Antibody Fv variants against an archaeal ribose-5-phosphate isomerase

The target is ribose-5-phosphate isomerase from Archaea, with the sequence: MEKEVSTIFLASDHAGFALKEKIKDYLILKGYTIFDFGPFKFNKDDDYSDYAFNVAEKVVKSKDCLGVLICGSAAGMCIAANKVSGARAIAAYDSCISKLAREYNNANILCLSSRFISEDKNKKILDAFLKARFSNAERHKRRINKIEVYEKKHG
The starting antibody Fv, with each chain numbered sequentially from its first residue, is: VH: QVQLQQSGAELVRAGSSVKMSCKASGYTFTRYYINWVKQRPGQGLEWIGYINPRYGTTSYNEKFKGKTTLTVDRSSSTAYMQLRSLTSEDAAVYFCARPHEIHGSPPGLELGSWGQGTTLTVSS VL: DIQMTQTTSSLSASLGDRVTISCRASQDISLRVNWYQQKPDGTVKLLIYYTDNLHSGVPSRFSGSGSGTDYSLTISNLEHEDIATYFCQQGRSSPYTFGGGTKLEIK

Structure prediction before any mutation:
């Protein structure tokens, strides 16, 4: 059985800042170790890609961790994070998709929308992501390996 | 503005105990761990332990178990460190510090705010 | 316990120079290193956290790098205010040990 994840790398842009702070409190109460990579105050001029790269780079170099990135739609964070080799980010608007992304695709970064998804629904999406485990089925490992080979060849 | 104001210098007799304080202001005291760090003259920094002000739970460097007790008073937003059975080895500057951000991680990671230090001198 | 070693205890450099301070862990610390500056008056400040993240208010001429067991702090374009002792600290496992420090002097 896969080891339980205990460490979360967290960041947002300005659009996700308020939600990030609430998600941080929530995860701490649930017993996770959190590394918040910012922002630590609202900055309307920040760029989501800087935060996405920072978190994704650390996630791929670390064990027993997952990343959580928050922006307005979640799309920009997801796009940017997936440019980092070994990152498997998913923008999830419901808990079923976030669960399946973990179980089937071994997603290691969850991207949340502050603008389109309520705080309570985002917490459910997050819980489903964190509670799920990669299935380790051979067909899923094979498919993920094709992505990894592609990244090395074109990276 | 985050501030950690430590109590003044102490001159204490060997064999006795001392209790020093770290008063926090500019933030919600119960949301951040308080770490304590020792620095003997001409030497580096040594992590003593931390306390979670919300629950009073502690974690100590094994070297300092039995020597130190960390406590808090939530009503005054003050953390305390008591050292017992003082010897010359305990003469040092002691810092309190808190992480720069809220997290459930071990508080020895990113100590963004430091007190000014309390100098302890031990007399024979 | 994880031992943090800063082999250079003292370093002398000129204004405007670029210096690199090294720190080695006795085992893999998975990027969990912080860097602190202690001024001559005893004041301690966080510079870099989690290997390469600059703490708020720290000049961009400070940077961090490394992986595994080997980490470094780089100071570009040295200024007089950089006279200080620099400590690394691992955050991987308790006790959260510091390196022995590297004292930087401007000649």
């Amino acid at each position: 059985m896969e080891k339980e994840v205990s460490t979360i790398f967290l960041a947002s842009d300005h659009a996700g800042f308020a939600l990030k702070e609430k998600i941080k409190d929530y995860l701490i109460l649930k017993g996770y170790t959190i590394f918040d990579f910012g922002p630590f105050k609202f900055n309307k001029d920040d760029d989501y890609s800087d935060y996405a790269f920072n978190v994704a780079e650390k996630v791929v170099k670390s064990k027993d961790c997952l990343g959580v990135l928050i922006c307005g739609s979640a799309a920009g964070m997801c796009i940017a994070a997936n440019k980092v080799s070994g990152a498997r980010a998913i923008a999830a608007y419901d808990s079923c998709i976030s669960k399946l992304a973990r179980e089937y695709n071994n997603a290691n970064i969850l991207c949340l929308s502050s603008r389109f998804i309520s705080e309570d629904k985002n917490k459910k999406i997050l819980d489903a992501f964190l509670k799920a485990r990669f299935s380790n089925a051979e067909r899923h490992k094979r498919r993920i390996n094709k992505i990894e080979v592609y990244e090395k060849k074109h990276g | 503005q985050v501030q950690l104001q430590q109590s003044g210098a102490e001159l204490v007799r060997a064999g006795s105990s001392v209790k020093m304080s770290c008063k926090a202001s500019g933030y919600t005291f119960t949301r951040y761990y308080i770490n304590w760090v020792k620095q003997r003259p001409g030497q580096g920094l040594e992590w003593i332990g931390y306390i979670n002000p919300r629950y009073g739970t502690t974690s100590y460097n094994e070297k300092f178990k039995g020597k130190t007790t960390l406590t808090v008073d939530r009503s005054s937003s003050t953390a305390y460190m008591q050292l017992r059975s003082l010897t010359s080895e305990d003469a040092a500057v002691y810092f309190c510090a808190r992480p720069h951000e809220i997290h459930g991680s071990p508080p020895g990671l990113e100590l963004g705010s430091w007190g000014q230090g309390t100098t302890l001198t031990v007399s024979s | 316990d994880i031992q943090m070693t800063q082999t250079t205890s003292s370093l002398s450099a000129s204004l405007g120079d670029r210096v690199t301070i090294s720190c080695r862990a006795s085992q893999d610390i998975s990027l969990r290193v912080n860097w602190y500056q202690q001024k001559p008056d005893g004041t301690v400040k966080l510079l870099i956290y989690y290997t390469d993240n600059l703490h708020s208010g720290v000049p961009s001429r400070f940077s961090g790098s490394g992986s595994g067991t080997d980490y470094s702090l780089t100071i570009s374009n040295l200024e007089h205010e950089d006279i200080a002792t620099y400590f690394c600290q691992q955050g991987r496992s308790s006790p959260y040990t510091f390196g022995g420090g590297t004292k930087l002097e401007i000649k």
Every structure and every binding effect described here was computed, not measured.

The first mutant combined two substitutions, L109F in CDR-H3 of VH and Y50M in CDR-L2 of VL. VH L109 had no steady contact with the target, while VL Y50 lay against target F9, F35, F37 and K58. Together the changes were predicted to strengthen binding, and both were carried forward. VH F109 now packed on target F35, and VL M50 kept its three phenylalanine neighbors but not K58. A likely reason is that both new side chains are nonpolar and suit this greasy, aromatic patch, though the pair was not separated.

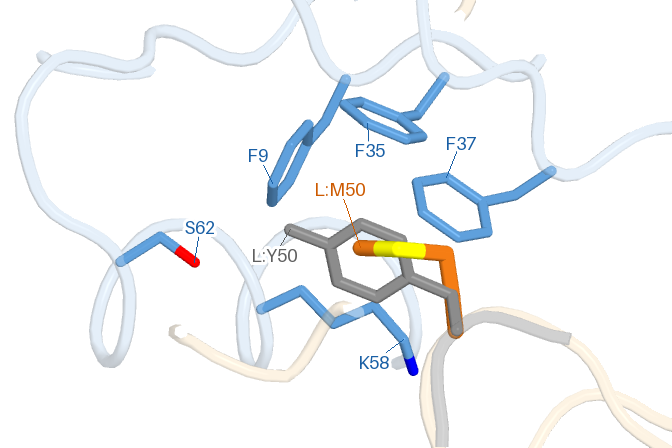
Close-up of VL Y50M near target F9, F35, F37, K58 and S62, with the old side chain in gray, the new one in orange and the target's residues in blue. These views use one predicted model apiece and draw its polar contacts as dashes; some don't hold up in repeat predictions, and the text doesn't count them.

The next mutant carried one substitution, VH E101Q in CDR-H3. E101 formed a salt bridge with target K24, but its negative charge also sat close to target D36, and it packed on D36 and F40. Computed binding went up, and E101Q joined the working design. Q101 still packed on D36 and F40, and its side chain now hydrogen-bonded to the backbone of D36. The salt bridge to K24 was gone, so the gain probably reflects relief of the repulsion between two acids.

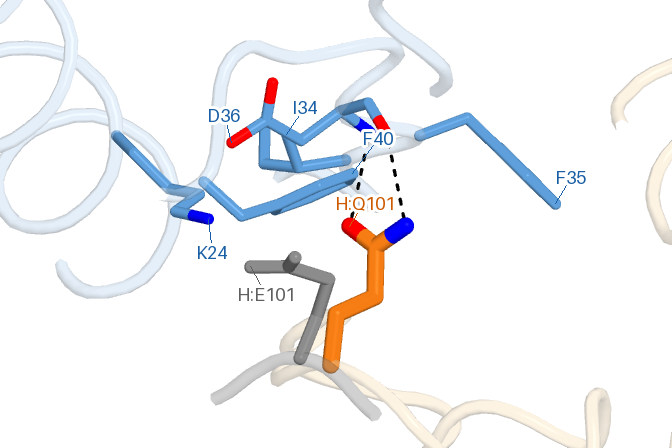
Close-up of VH E101Q with target K24, I34, F35, D36 and F40.

VL L31N, in CDR-L1, was then tried alone. L31 packed against target K58 and K61, two helix lysines whose long hydrocarbon stretches can sit beside a greasy side chain. The substitution was predicted to weaken binding severely, and the working design kept L31. N31 made only slight contact with K61, and neighboring VL R32 lost a hydrogen bond to target S62. Asparagine is smaller and more polar than leucine, which probably made it a poor substitute here.

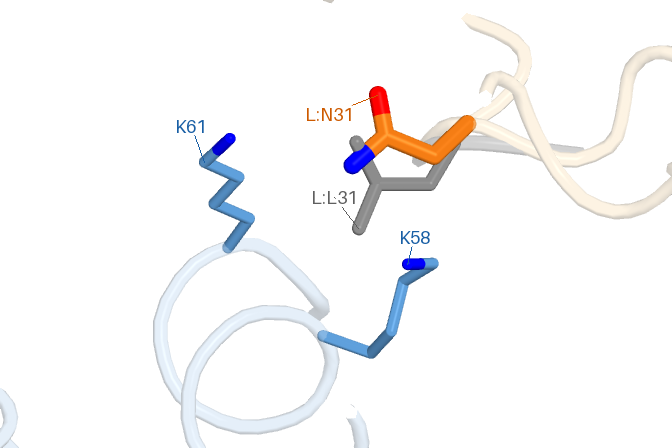
Close-up of VL L31N with target K58 and K61.

Two CDR-H3 substitutions came next, VH H100F and P106S. H100 made only light contact with target F40, and P106 rested on target T33. The modelled interface came out essentially unchanged in strength, so neither substitution was adopted. F100 packed more fully on F40, as an aromatic side chain might be expected to, while S106 was left with a slight touch on F35. Contacts from VH E110 to F35 and from VL R32 to S62 were also lost, and the losses may have offset the gain.

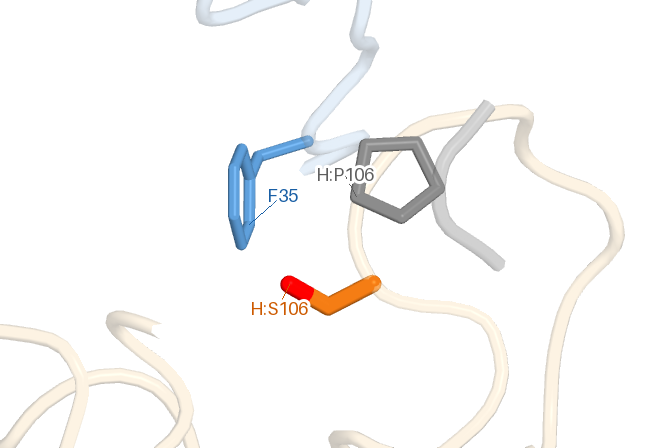
Close-up of VH P106S near target F35, with the old binder laid onto the new pose.

Position 101 of VH was revisited with Q101W. In the working design, Q101 packed on target D36 and F40 and hydrogen-bonded through its side chain to the D36 backbone. Tryptophan was computed to be unfavorable, and Q101 stayed. Yet W101 kept that hydrogen bond and both packing contacts, and added one with F35. The only listed loss was packing between VH E110 and F35, so the contacts do not really explain the result.

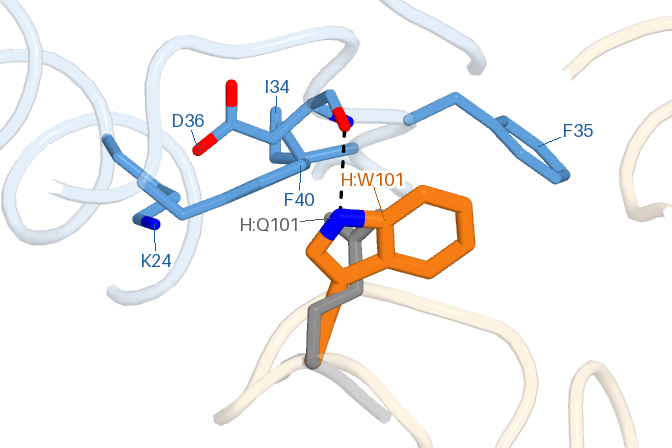
Close-up of VH Q101W with target K24, I34, F35, D36 and F40.

Another mutant brought together three substitutions: VH Y33D in CDR-H1, VH Y55K in CDR-H2 and VL S30D in CDR-L1. Neither VH tyrosine had a steady target contact; VL S30 packed on target S62. The combination was predicted to stabilize the complex, and all three changes entered the working design. D33 and K55 still made no steady contact. D30 kept its packing on S62 and gained side-chain hydrogen bonds to S62 and to the backbone of target K63. An acid plausibly suits this lysine-rich edge, but the share owed to each substitution is unknown.

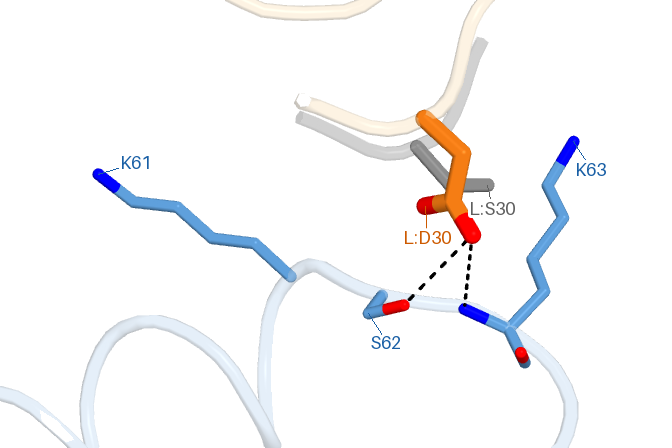
Close-up of VL S30D with target K61, S62 and K63.

VH G108N in CDR-H3 and VL D52N in CDR-L2 were then tested as a pair. G108 had no steady target contact, whereas D52 formed a salt bridge with target K58. The result was a large predicted loss of binding, and both original residues were retained. N108 remained without a steady contact. N52 still hydrogen-bonded to K58, but without a charge it could no longer form a salt bridge, which probably contributed. A backbone pairing between VH H103 and target I34 also disappeared, so D52N cannot take all the blame.

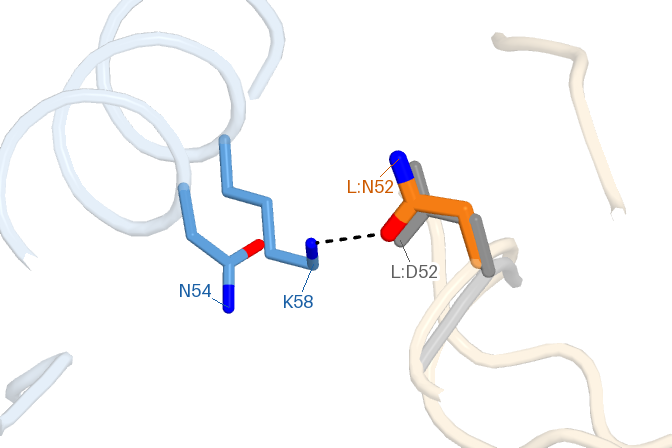
Close-up of VL D52N with target N54 and K58.

The following mutant changed three positions: VH I102Q and E110Y, both in CDR-H3, and VL D30N. I102 packed on target I28, E110 only grazed F35, and D30 held S62 and the K63 backbone. The modelled interface deteriorated sharply, and none of the three was kept. Q102 reached K24 and I28 and hydrogen-bonded to D25; Y110 touched F35 and F37 lightly; N30 bonded to S62 and D64 but let go of K63. Although VL R92 gained a salt bridge with D64, VH H103 lost both of its hydrogen bonds to I34. That loss, along with the missing charge at position 30, may account for much of the drop, but the substitutions were not separated.

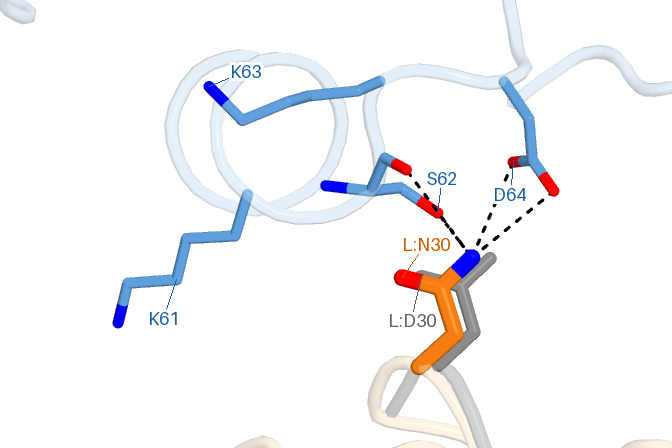
Close-up of VL D30N with target K61, S62, K63 and D64.

VH R31K in CDR-H1, VH S105D in CDR-H3 and VL N53F in CDR-L2 formed another triple mutant. R31 made a salt bridge with target D25, S105 hydrogen-bonded through its backbone to T33, and N53 packed on F37 while hydrogen-bonding to N54. Computed binding went down, and the working design stayed as it was. K31 had no steady contact despite keeping the positive charge. D105 preserved the backbone bond, and F53 packed on F37 and F40 but lost N54. The missing salt bridge is one plausible cause, though not an isolated one.

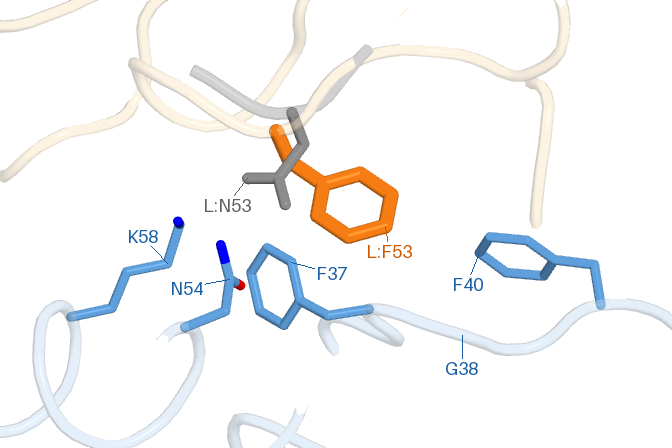
Close-up of VL N53F with target F37, G38, F40, N54 and K58.

VH G104L, again in CDR-H3, was a single substitution. G104 lightly touched target I28 and Y32. Leucine was predicted to destabilize the complex, so the glycine remained. L104 did pack on I28, and VH F109 picked up contact with F35. Against that, the backbone hydrogen bonds from H103 to I34 and from S105 to T33 were both lost. The added bulk probably disturbed the loop, costing more than the new greasy contact returned.

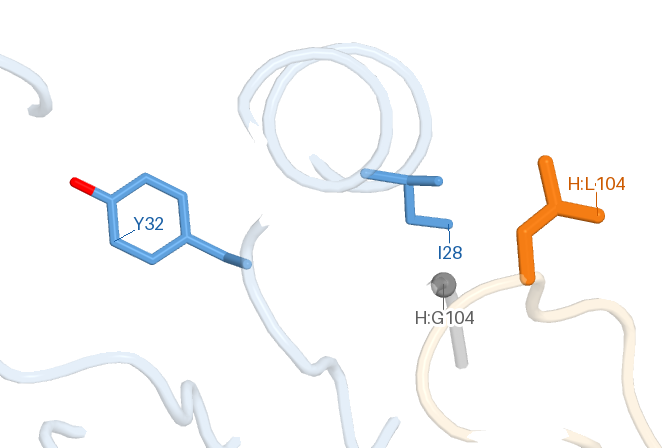
Close-up of VH G104L with target I28 and Y32.

The substitution VL S94T lay in CDR-L3, where S94 had no steady contact with the target. It was computed to be neither favorable nor unfavorable, and S94 was kept. T94 made no steady contact either, which fits a small, conservative change away from the interface.

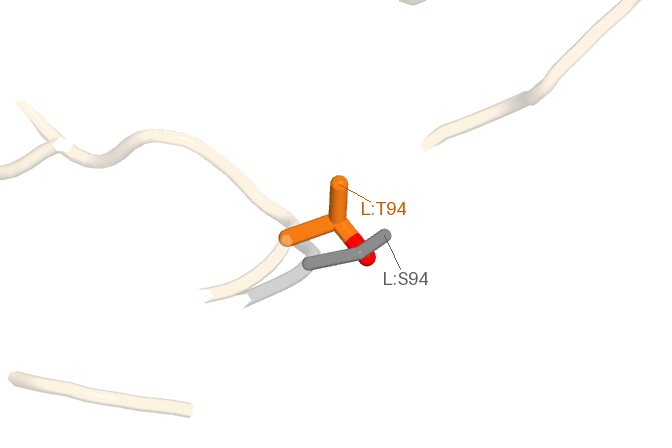
Close-up of VL S94T, where no target residue is close enough to be drawn.

VH P106S was now examined by itself, with P106 packing on target T33. Predicted binding hardly moved, and proline stayed in the working design. S106 exchanged the packing for a hydrogen bond to T33, while the backbone bond from S105 to T33 and the contact between VL M50 and K58 were lost. The new polar contact probably did no more than balance what was given up.

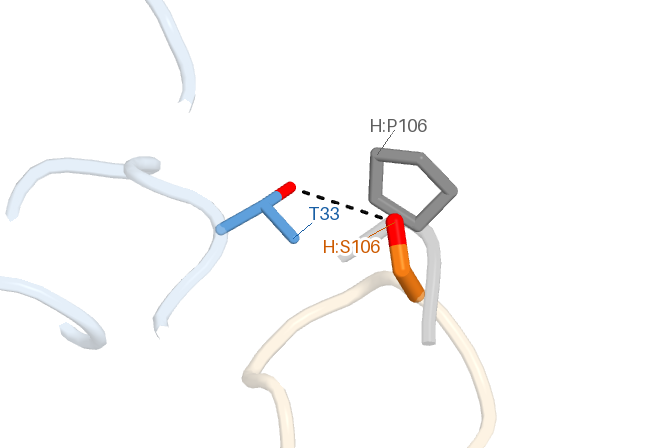
Close-up of VH P106S with target T33.

VH H100F returned in a different pairing, with VL Y96W in CDR-L3. H100 packed on target F40, and Y96 had no steady target contact. The pair was predicted to leave binding about level, and neither substitution was taken up. F100 also packed on F40, and W96 remained without a steady contact. VH F109 gained packing on F35 as Q101 lost its contact with F40. One aromatic ring apparently served about as well as the other against F40.

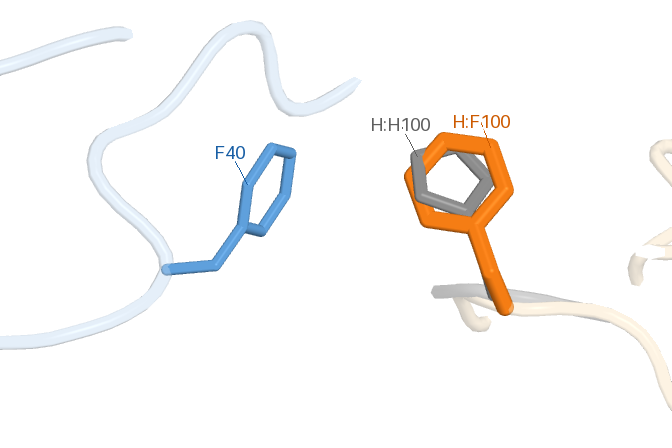
Close-up of VH H100F with target F40.

The last mutant paired VH H103S with E110Y, both in CDR-H3. H103 packed on target F35 and bonded to the I34 backbone twice, through its own backbone and through its side chain; E110 barely met F35. The substitutions were predicted to weaken binding greatly, and both were rejected. S103 was reduced to a faint touch on I28. Y110 packed on F35, and the S105 side chain bonded to the I34 backbone, but S105 lost its backbone bond to T33. Serine is probably too small to replace what histidine supplied, although E110Y was changed alongside it.

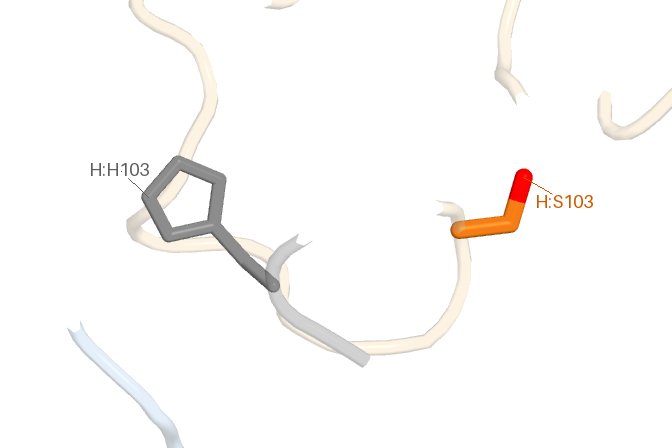
Close-up of VH H103S, with the old binder laid onto the new pose and no target residue close enough to be drawn.

The best design overall was therefore the starting Fv with VH Y33D, Y55K, E101Q and L109F and VL S30D and Y50M, predicted to bind far better than the start: VH: QVQLQQSGAELVRAGSSVKMSCKASGYTFTRYDINWVKQRPGQGLEWIGYINPRKGTTSYNEKFKGKTTLTVDRSSSTAYMQLRSLTSEDAAVYFCARPHQIHGSPPGFELGSWGQGTTLTVSS VL: DIQMTQTTSSLSASLGDRVTISCRASQDIDLRVNWYQQKPDGTVKLLIYMTDNLHSGVPSRFSGSGSGTDYSLTISNLEHEDIATYFCQQGRSSPYTFGGGTKLEIK

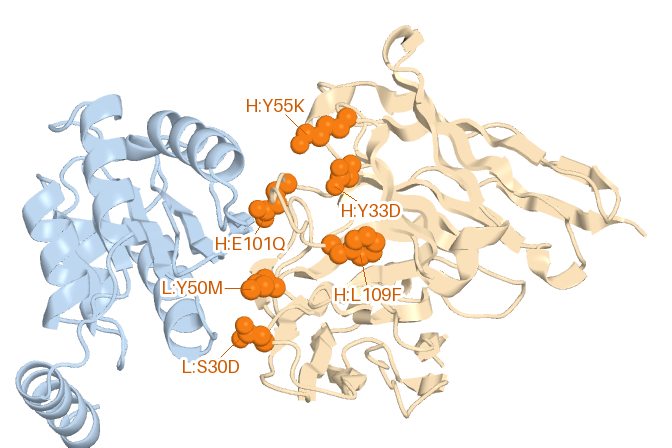
The whole final complex, with the target in pale blue, the binder in pale orange and the side chains that differ from the start as orange spheres.

The predictions favor a binder that matches three kinds of surface on this target. Along the strand running through T33, I34, F35 and D36, CDR-H3 should keep its backbone bonds. That favors H103, and a glycine at 104 rather than a bulky residue. At VH 101, a neutral glutamine beside D36 is preferred to glutamate or tryptophan. Position 100 accepts histidine or phenylalanine against F40, and 106 accepts proline or serine. Around F9, F35 and F37, a nonpolar side chain such as M50 of VL looks suitable, though it was tested only together with L109F. By the lysines K58, K61 and K63, VL needs both grease and negative charge: L31 to lie along K58 and K61, D52 to pair with K58, and probably D30 near K63. The case for L31 is the clearest, because it was changed alone; those for D52 and D30 rest on combined substitutions. The same caution applies to VH R31, whose salt bridge with D25 was not kept by lysine. What to avoid is an acid facing D36, a small polar residue in place of L31, the loss of acids beside the lysines, and bulk that disturbs the CDR-H3 backbone. A new contact alone is a poor guide, since W101 and L104 both gained packing and were still predicted to bind less well.